# Designing a nanobody against a DUF3168 domain protein

The starting design is a 126-residue nanobody set against a DUF3168 domain-containing protein from Aneurinibacillus aneurinilyticus. All structures and binding changes described here are a computer model's predictions, not observations.

Target sequence: MAYTSYIKKTKQRLLVVPAPPTEKNPISTIGVCTYFSGNPTNETFELTITLSEIVVSALGVKEEDAKKQIRDFIQSEYTWNMEAYKNLTFAKSLNRDKGVLQFGIITDVEESEEQ

Starting nanobody: QVQLVESGGGPVEAGGSLRLSCAASGRTVGNINRAWFRQAPGKEREFLSVLPEDQPRPSIADSVKGRFTMSRDPAKITVYLQMNGLKPEDTAVYYCAAVHEDEDEGTLFIFFFFDWGQGTQVTVSS

Computed backbone of the complex, before any changes:
């Protein structure tokens, strides 16, 4: 079950995925989506970066270099990527067919049941 | 629906090398992004690397940069984690993951979900 909120003014969506009960962190993923028509524009990227920086700051990441890393990560040429930052995992997806640019913060991953 | 099978783990002496494999089976695996994680005893699962299907170079975590690298076979069915200069602190269960984007009902893509392999144990002796 995920919680979503849509921002009509900027055509963006925030999403919070709760973690399974077995995890210490109650949130598994936070996502920022920015929707666009046609090709993504500079505004598409700037809206995504701005909201993503707010979300990351709200999670307690206060370092000034975090903003640069988020910007560089979102603006990179890759349409899909992941990278580590501190104890977080960042993810990006640009889907031109569906007209959405996403930035995700993955805080906990589901543990394997093999143990 | 993707099944992942890791292999290549085992005991190794410090300074040694191992090559882990993650084979995907099930539905067609065209644009499936794979990642490597590890979990040491008493610690949270740690992201190591990802190699997106349309990218030539992997993204590697700083903790293992210069020692580990990721690659895939030409058929894109199997991804590999090459681990060099192994240290006792690399002892962990290593997991392969298929990373998916999910479309929530009535919304567009927002989540990254993982299908996990069973894990393969790597034990580095001093």
């Amino acid at each position: 079950m995920a919680y979503t909120s849509y921002i009509k003014k900027t055509k963006q969506r925030l999403l919070v995925v709760p973690a399974p009960p077995t995890e210490k962190n109650p949130i598994s993923t936070i996502g920022v989506c920015t929707y666009f028509s046609g090709n993504p524009t500079n505004e598409t990227f700037e809206l995504t970066i701005t909201l993503s920086e707010i979300v990351v700051s709200a999670l307690g990441v206060k370092e000034e270099d975090a903003k640069k890393q988020i910007r560089d990560f979102i603006q990179s040429e890759y349409t899909w990527n992941m990278e580590a930052y501190k104890n977080l995992t960042f993810a990006k997806s640009l889907n031109r067919d569906k007209g959405v640019l996403q930035f995700g913060i993955i805080t906990d991953v589901e543990e394997s049941e093999e143990q | 629906q993707v099944q992942l099978v890791e292999s290549g783990g085992g005991p190794v002496e410090a300074g040694g090398s191992l090559r882990l494999s993650c084979a995907a089976s099930g539905r067609t695996v065209g644009n499936i992004n794979r990642a490597w994680f590890r979990q040491a005893p008493g610690k949270e699962r740690e992201f190591l690397s990802v190699l997106p299907e349309d990218q030539p170079r992997p993204s590697i975590a700083d903790s293992v940069k210069g020692r580990f690298t990721m690659s895939r076979d030409p058929a894109k069915i199997t991804v590999y984690l090459q681990m060099n200069g192994l240290k006792p602190e690399d002892t962990a269960v290593y997991y392969c993951a298929a990373v998916h984007e999910d479309e929530d009902e009535g919304t567009l893509f927002i989540f990254f979900f993982f299908d996990w392999g069973q894990g393969t144990q790597v034990t580095v002796s001093s």

Residues are numbered sequentially along each chain, not by an antibody scheme. The nanobody's CDR3 lies across the target's strands: F109, I110, F111 and F112 between them reach target L15, A91, S93, V100 and Q102. Binder N33, V50, P52 and V99 gather around target W80, while framework residues meet target M82 and the acidic tail. Each step makes replacements in the binder and is compared with the incumbent, the best design so far.

1. F109Y improves predicted binding and gives a new incumbent. The phenylalanine lay against target K98, V100 and Q102; in a shifted pose, the tyrosine rests on target L15 and V17, a nonpolar patch suited to a ring. Hydrogen bonds are made and broken elsewhere too, so the gain may reflect the whole rearrangement more than the added hydroxyl.

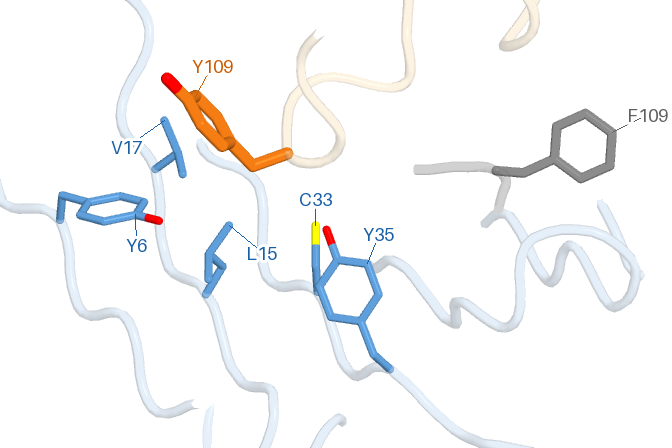
F109Y near target L15, V17 and Y35, with the old binder laid onto the new pose, the old side chain gray, the new one orange and target residues blue. Throughout, dashed lines are the polar contacts of just the one model drawn; the text follows the consensus of the predictions, so the two can differ.

2. With S59L+E101S+F114W, the modelled interaction gets weaker, and the incumbent stays. Binder L59 and W114 each add contact with target M82, but S101 loses the glutamate's hydrogen bond to target S93 and only grazes that area. The pose also moves. The shortened reach at 101 is a plausible cost, though none of the replacements is tested alone.

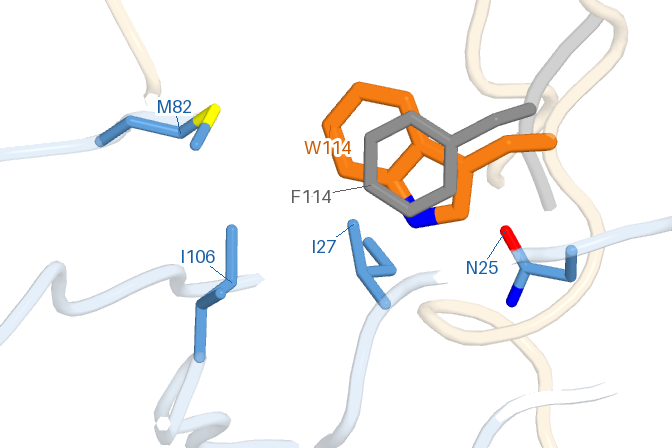
F114W beside target N25, I27, M82 and I106.

3. P52E sharply reduces predicted binding and is discarded. The CDR2 proline sat against target W80, and with glutamate there the model cannot place the binder reliably. A flexible, charged side chain is probably a poor substitute for a rigid, nonpolar ring next to tryptophan.

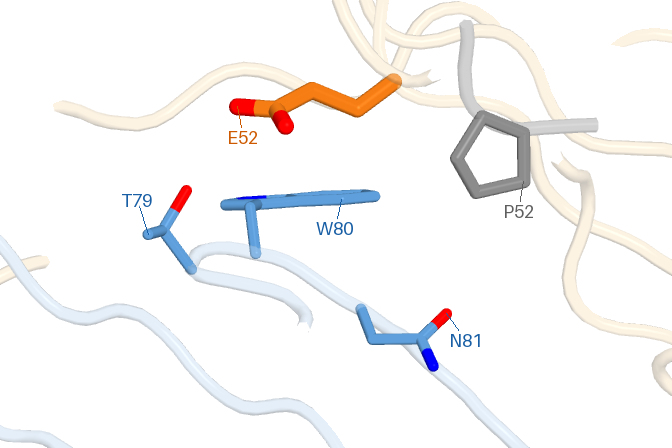
P52E with target T79, W80 and N81.

4. S59E+E105D+Y109D makes the modelled interaction much weaker and is dropped. No dependable pose remains to inspect. In the incumbent, binder S59 touches target E83, Y109 covers target L15 and V17, and E105 has no lasting contact. Placing E59 beside another acid could cause repulsion, but the effects cannot be separated.

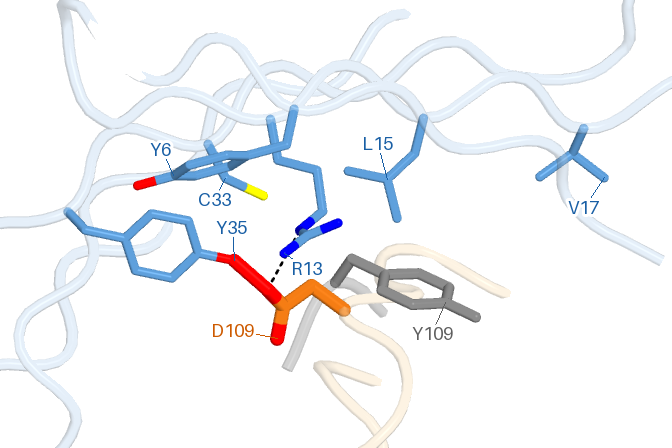
Y109D among target R13, L15, V17 and Y35.

5. After S59L+L108V+Y109I, predicted binding is reduced, so the incumbent holds. Binder L108 had side-chain contact and a backbone hydrogen bond with target Y35; the valine merely brushes target I7. I109 leaves target L15 and V17, and L59 gives up target E83. All the new side chains are nonpolar, yet none finds a close fit.

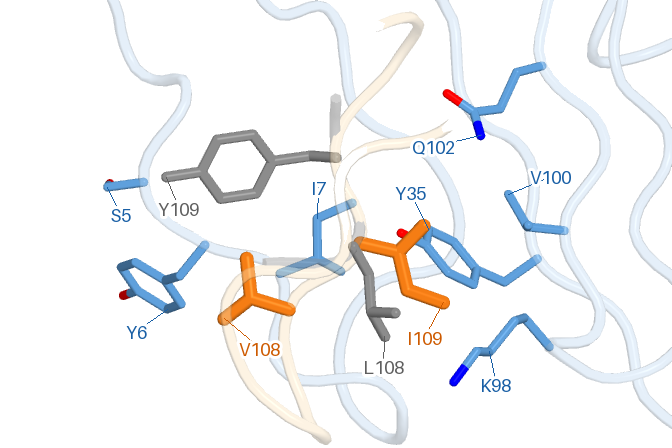
Y109I and L108V near target I7, Y35, V100 and Q102.

6. N33G weakens the modelled interaction and is not kept. The CDR1 asparagine leaned on target W80, which glycine, lacking a side chain, hardly reaches. The pose shifts and binder E53 picks up contact with W80, but this apparently does not make up for the losses.

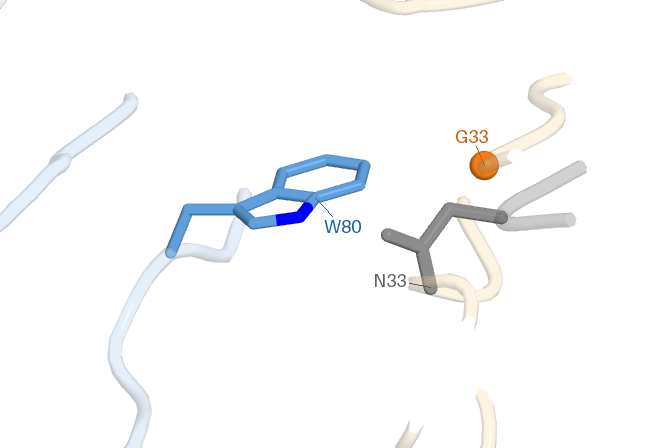
N33G next to target W80.

7. For Q55S+Y109E+F111Y, predicted binding falls steeply, and the incumbent is retained. Binder Q55 had touched target Y78 and hydrogen-bonded to target N81, Y109 had covered target L15 and V17, and F111 had only skimmed target Q102. Shortening Q55 or swapping a ring for a charge could each matter, but the variant has no trustworthy pose to settle the question.

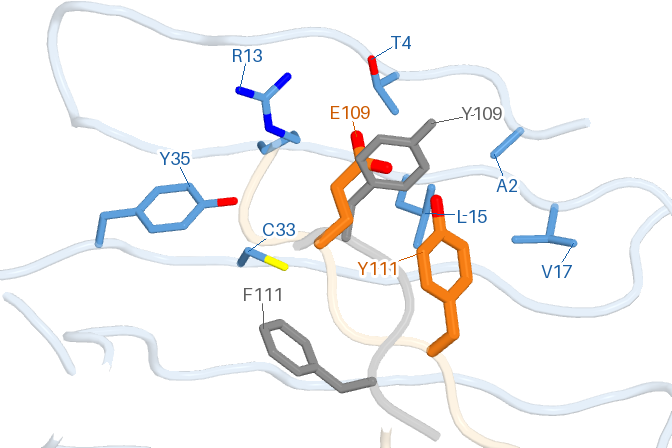
Y109E and F111Y near target R13, L15, V17 and Y35.

8. E53P+F111Y leaves predicted binding essentially unchanged and is not adopted. Position 53 makes no stable contact with either side chain, and Y111 skims target Q102 just as the phenylalanine did. Neither position does much at the interface in this pose, which probably explains the tolerance.

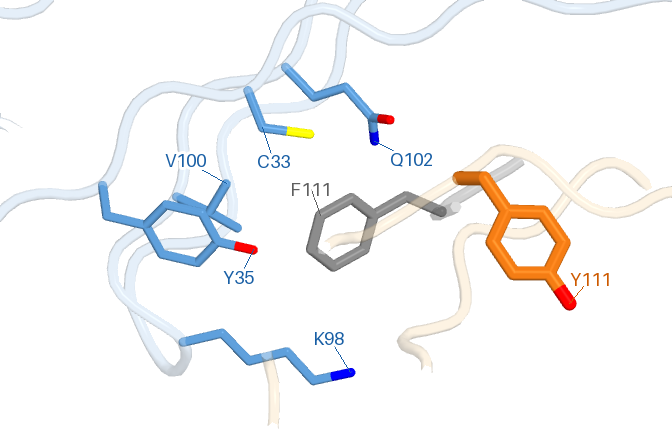
F111Y near target Y35, V100 and Q102.

9. With D102Y+I110Y+F111Y, the modelled interaction gets stronger, and this becomes the incumbent. Binder Y102 gives up the aspartate's salt bridge to target K98, and Y111 remains marginal. Y110, however, settles against target C33, V100 and Q102, where the isoleucine had scarcely reached Q102. Binder E101 also regains a hydrogen bond to target W80. The larger ring at 110 is a likely contributor, but it is not isolated.

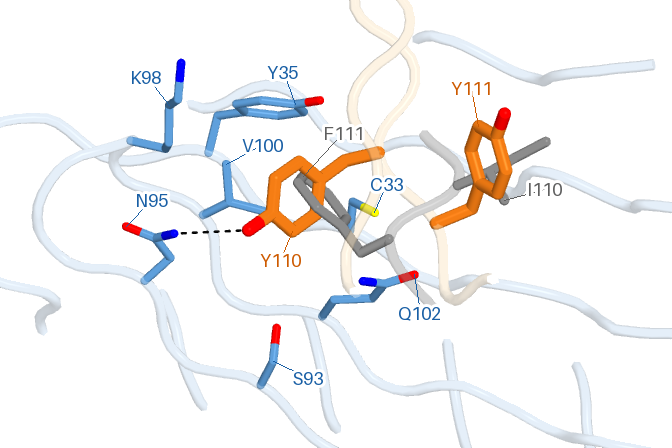
I110Y and F111Y with target C33, V100 and Q102.

10. F112P greatly reduces predicted binding and is rejected. The phenylalanine nestles among target W80, A91, K92, S93, Q102 and G104, where the small alanine and glycine leave room for a ring. Proline touches only target I106, in a shifted pose. It probably both empties this site and constrains the CDR3 backbone.

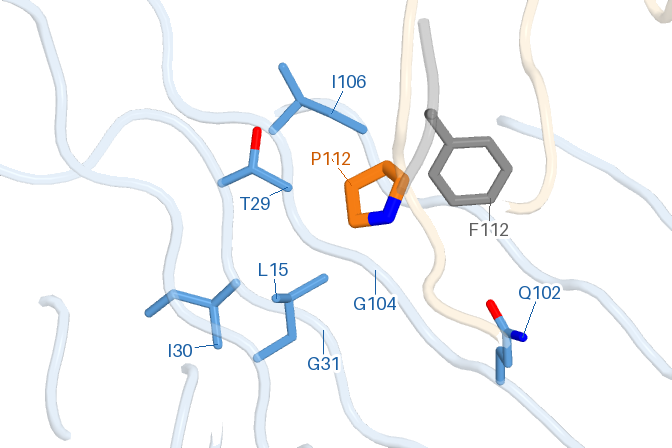
F112P near target T29, Q102, G104 and I106.

11. N33G+L108Y+D115S yields a far weaker modelled interaction and is set aside. The binder no longer has a reliable placement. In the incumbent, N33 contacts target W80, the L108 backbone bonds to target Y35, and D115 makes no steady contact. N33G was unfavorable alone in step 6, although the other replacements may add to the loss.

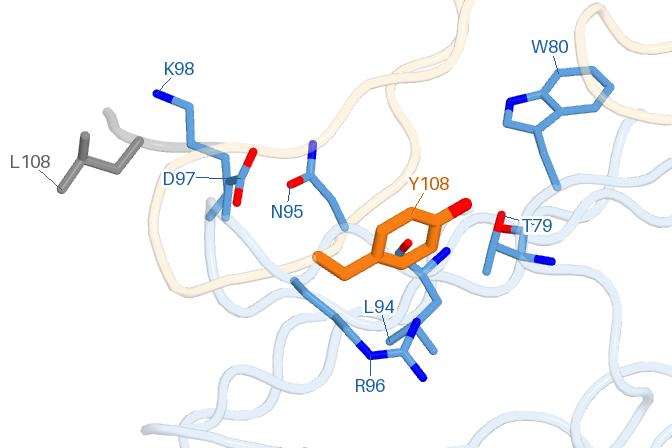
L108Y near target W80, N95 and K98, with the variant laid onto the earlier design's pose.

12. F114V improves predicted binding and is carried forward. The ring touched target I27, M82 and I106, whereas valine keeps only I106. The pose shifts: binder A35 now meets target M82, F37 meets target T89, and R45 forms a salt bridge with target D108. The smaller side chain seems to let its neighbors seat better, even though it touches less itself.

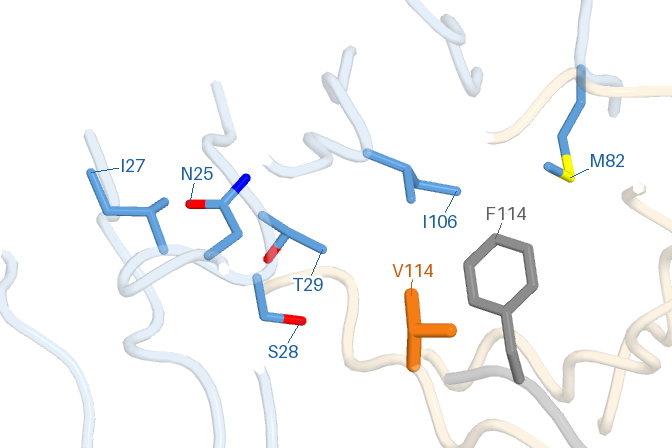
F114V with target I27, M82 and I106.

13. Under Y110I+F112Y, predicted binding is reduced, and the incumbent stands. Binder Y110, only lightly engaged since the shift, becomes an isoleucine resting on target V100. Y112 gains hydrogen bonds to target S93 but loses contact with target W80 and K92, along with its backbone bond to target Q102. Binder R45's salt bridge also goes. The new polar contacts may not repay what is displaced, though either replacement could be responsible.

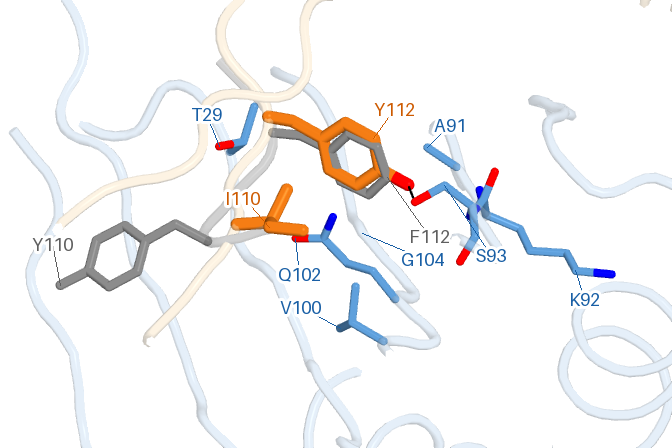
F112Y and Y110I among target T29, A91, S93, V100 and Q102.

14. Y109D+Y111G strengthens the modelled interaction, making a new incumbent. Binder Y109 was by now only brushing target Y35; the aspartate contacts target T4 and forms a salt bridge with target R13. G111 sheds the ring's contacts with target A2, L15 and V17 but keeps the backbone hydrogen bond to target Q102. Y109D also appeared in step 4, with different partners and an earlier pose. Glycine may help the loop bring the acid to R13, but neither replacement can be credited alone.

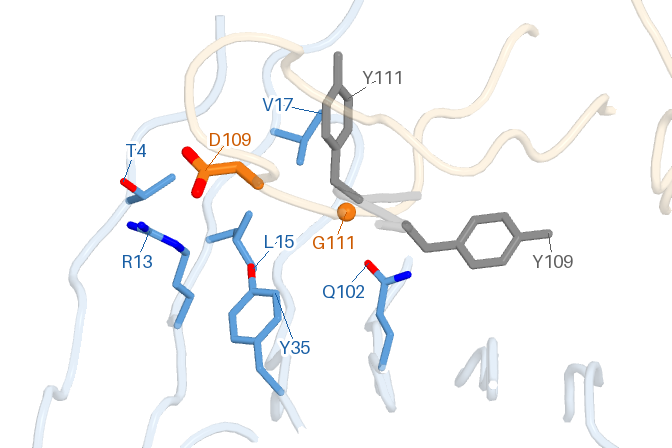
Y109D and Y111G near target T4, R13, L15 and Q102, with the old binder laid onto the new pose.

15. G111V+F112D makes predicted binding drop sharply and is discarded. No credible pose is found. In the incumbent, both positions bond through their backbones to target Q102, and F112 also bonds to target T29 and fills the site by W80 and A91. A short, charged aspartate is a poor match for that site, consistent with step 10, though valine might also disturb the backbone.

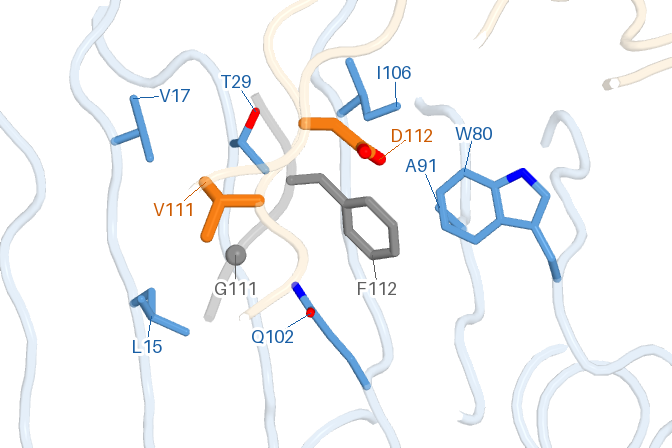
F112D and G111V near target T29, W80, A91 and Q102.

16. E53P has no appreciable effect on predicted binding, so the incumbent remains. Neither glutamate nor proline keeps a contact with the target. As step 8 suggested, this CDR2 position appears tolerant, unlike its neighbor P52.

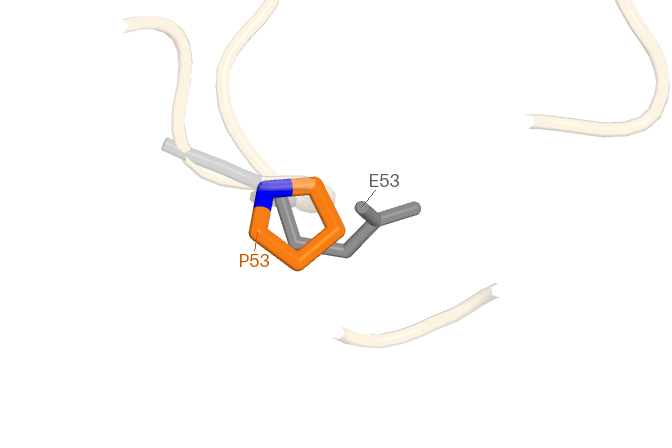
E53P, with no target residue close enough to be drawn.

17. With V50A, the modelled interaction gets weaker, and valine is kept. The valine lay against target M82; alanine touches both M82 and W80, so its own contacts do not explain the decline. Elsewhere, binder F112 loses target W80 and Q55 loses its hydrogen bond to the W80 backbone, suggesting that valine's bulk helps hold the surrounding arrangement.

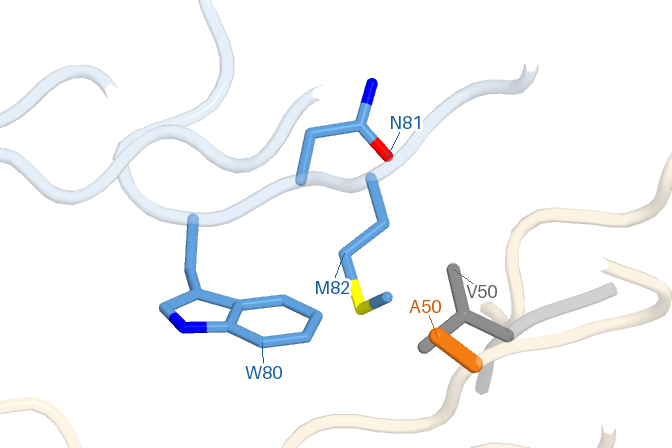
V50A beside target W80, N81 and M82.

18. E101D leaves the modelled interaction about as strong as before and is not taken up. The shorter acid preserves the hydrogen bonds to target W80 and S93 and adds a backbone bond to target Q102, while binder E103 loses its salt bridge to target K98. Gains and losses appear to balance.

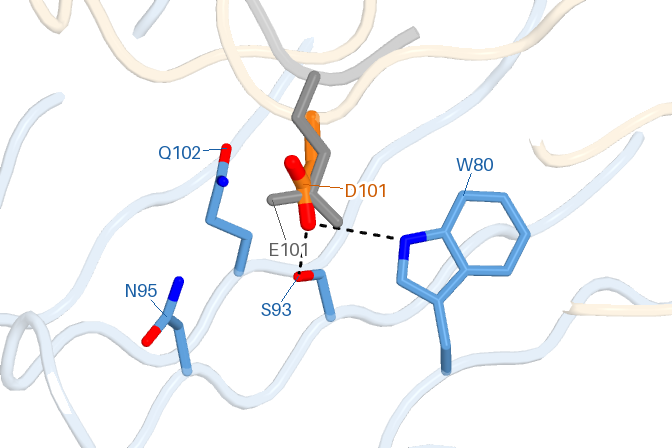
E101D with target W80, S93, N95 and Q102.

The best design overall is the incumbent from step 14, with far better predicted binding than the start and a confidently modelled interface. It differs from the start by D102Y+F109D+I110Y+F111G+F114V, all in CDR3.

Final nanobody: QVQLVESGGGPVEAGGSLRLSCAASGRTVGNINRAWFRQAPGKEREFLSVLPEDQPRPSIADSVKGRFTMSRDPAKITVYLQMNGLKPEDTAVYYCAAVHEYEDEGTLDYGFFVDWGQGTQVTVSS

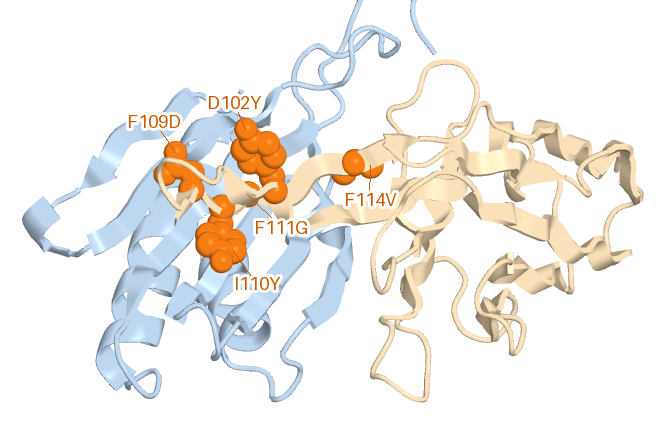
The whole final complex, with the target pale blue, the binder pale orange and side chains that differ from the start shown as orange spheres.

The predictions favor a binder that encloses target W80 and M82. Binder N33, P52 and V50 each do better than the single replacement tried there, and an acid at 101, glutamate or aspartate, hydrogen-bonds to target W80 and S93. The main CDR3 anchor appears to be phenylalanine at 112, filling the space by target A91, S93 and G104, while the backbone at 111 and 112 bonds to target Q102 and T29.

Around that anchor, the predictions favor a small nonpolar residue at 114 against target I106, aspartate at 109 facing target R13 when combined with glycine at 111, and, less certainly, tyrosine at 110 near target V100. Position 53 accepts glutamate or proline. They argue against removing the ring at 112, putting an acid at 52, or trimming the side chains at 33 and 50. Because the modelled CDR3 changes its seating, a replacement, especially at 109, is best judged in the pose and sequence it will join.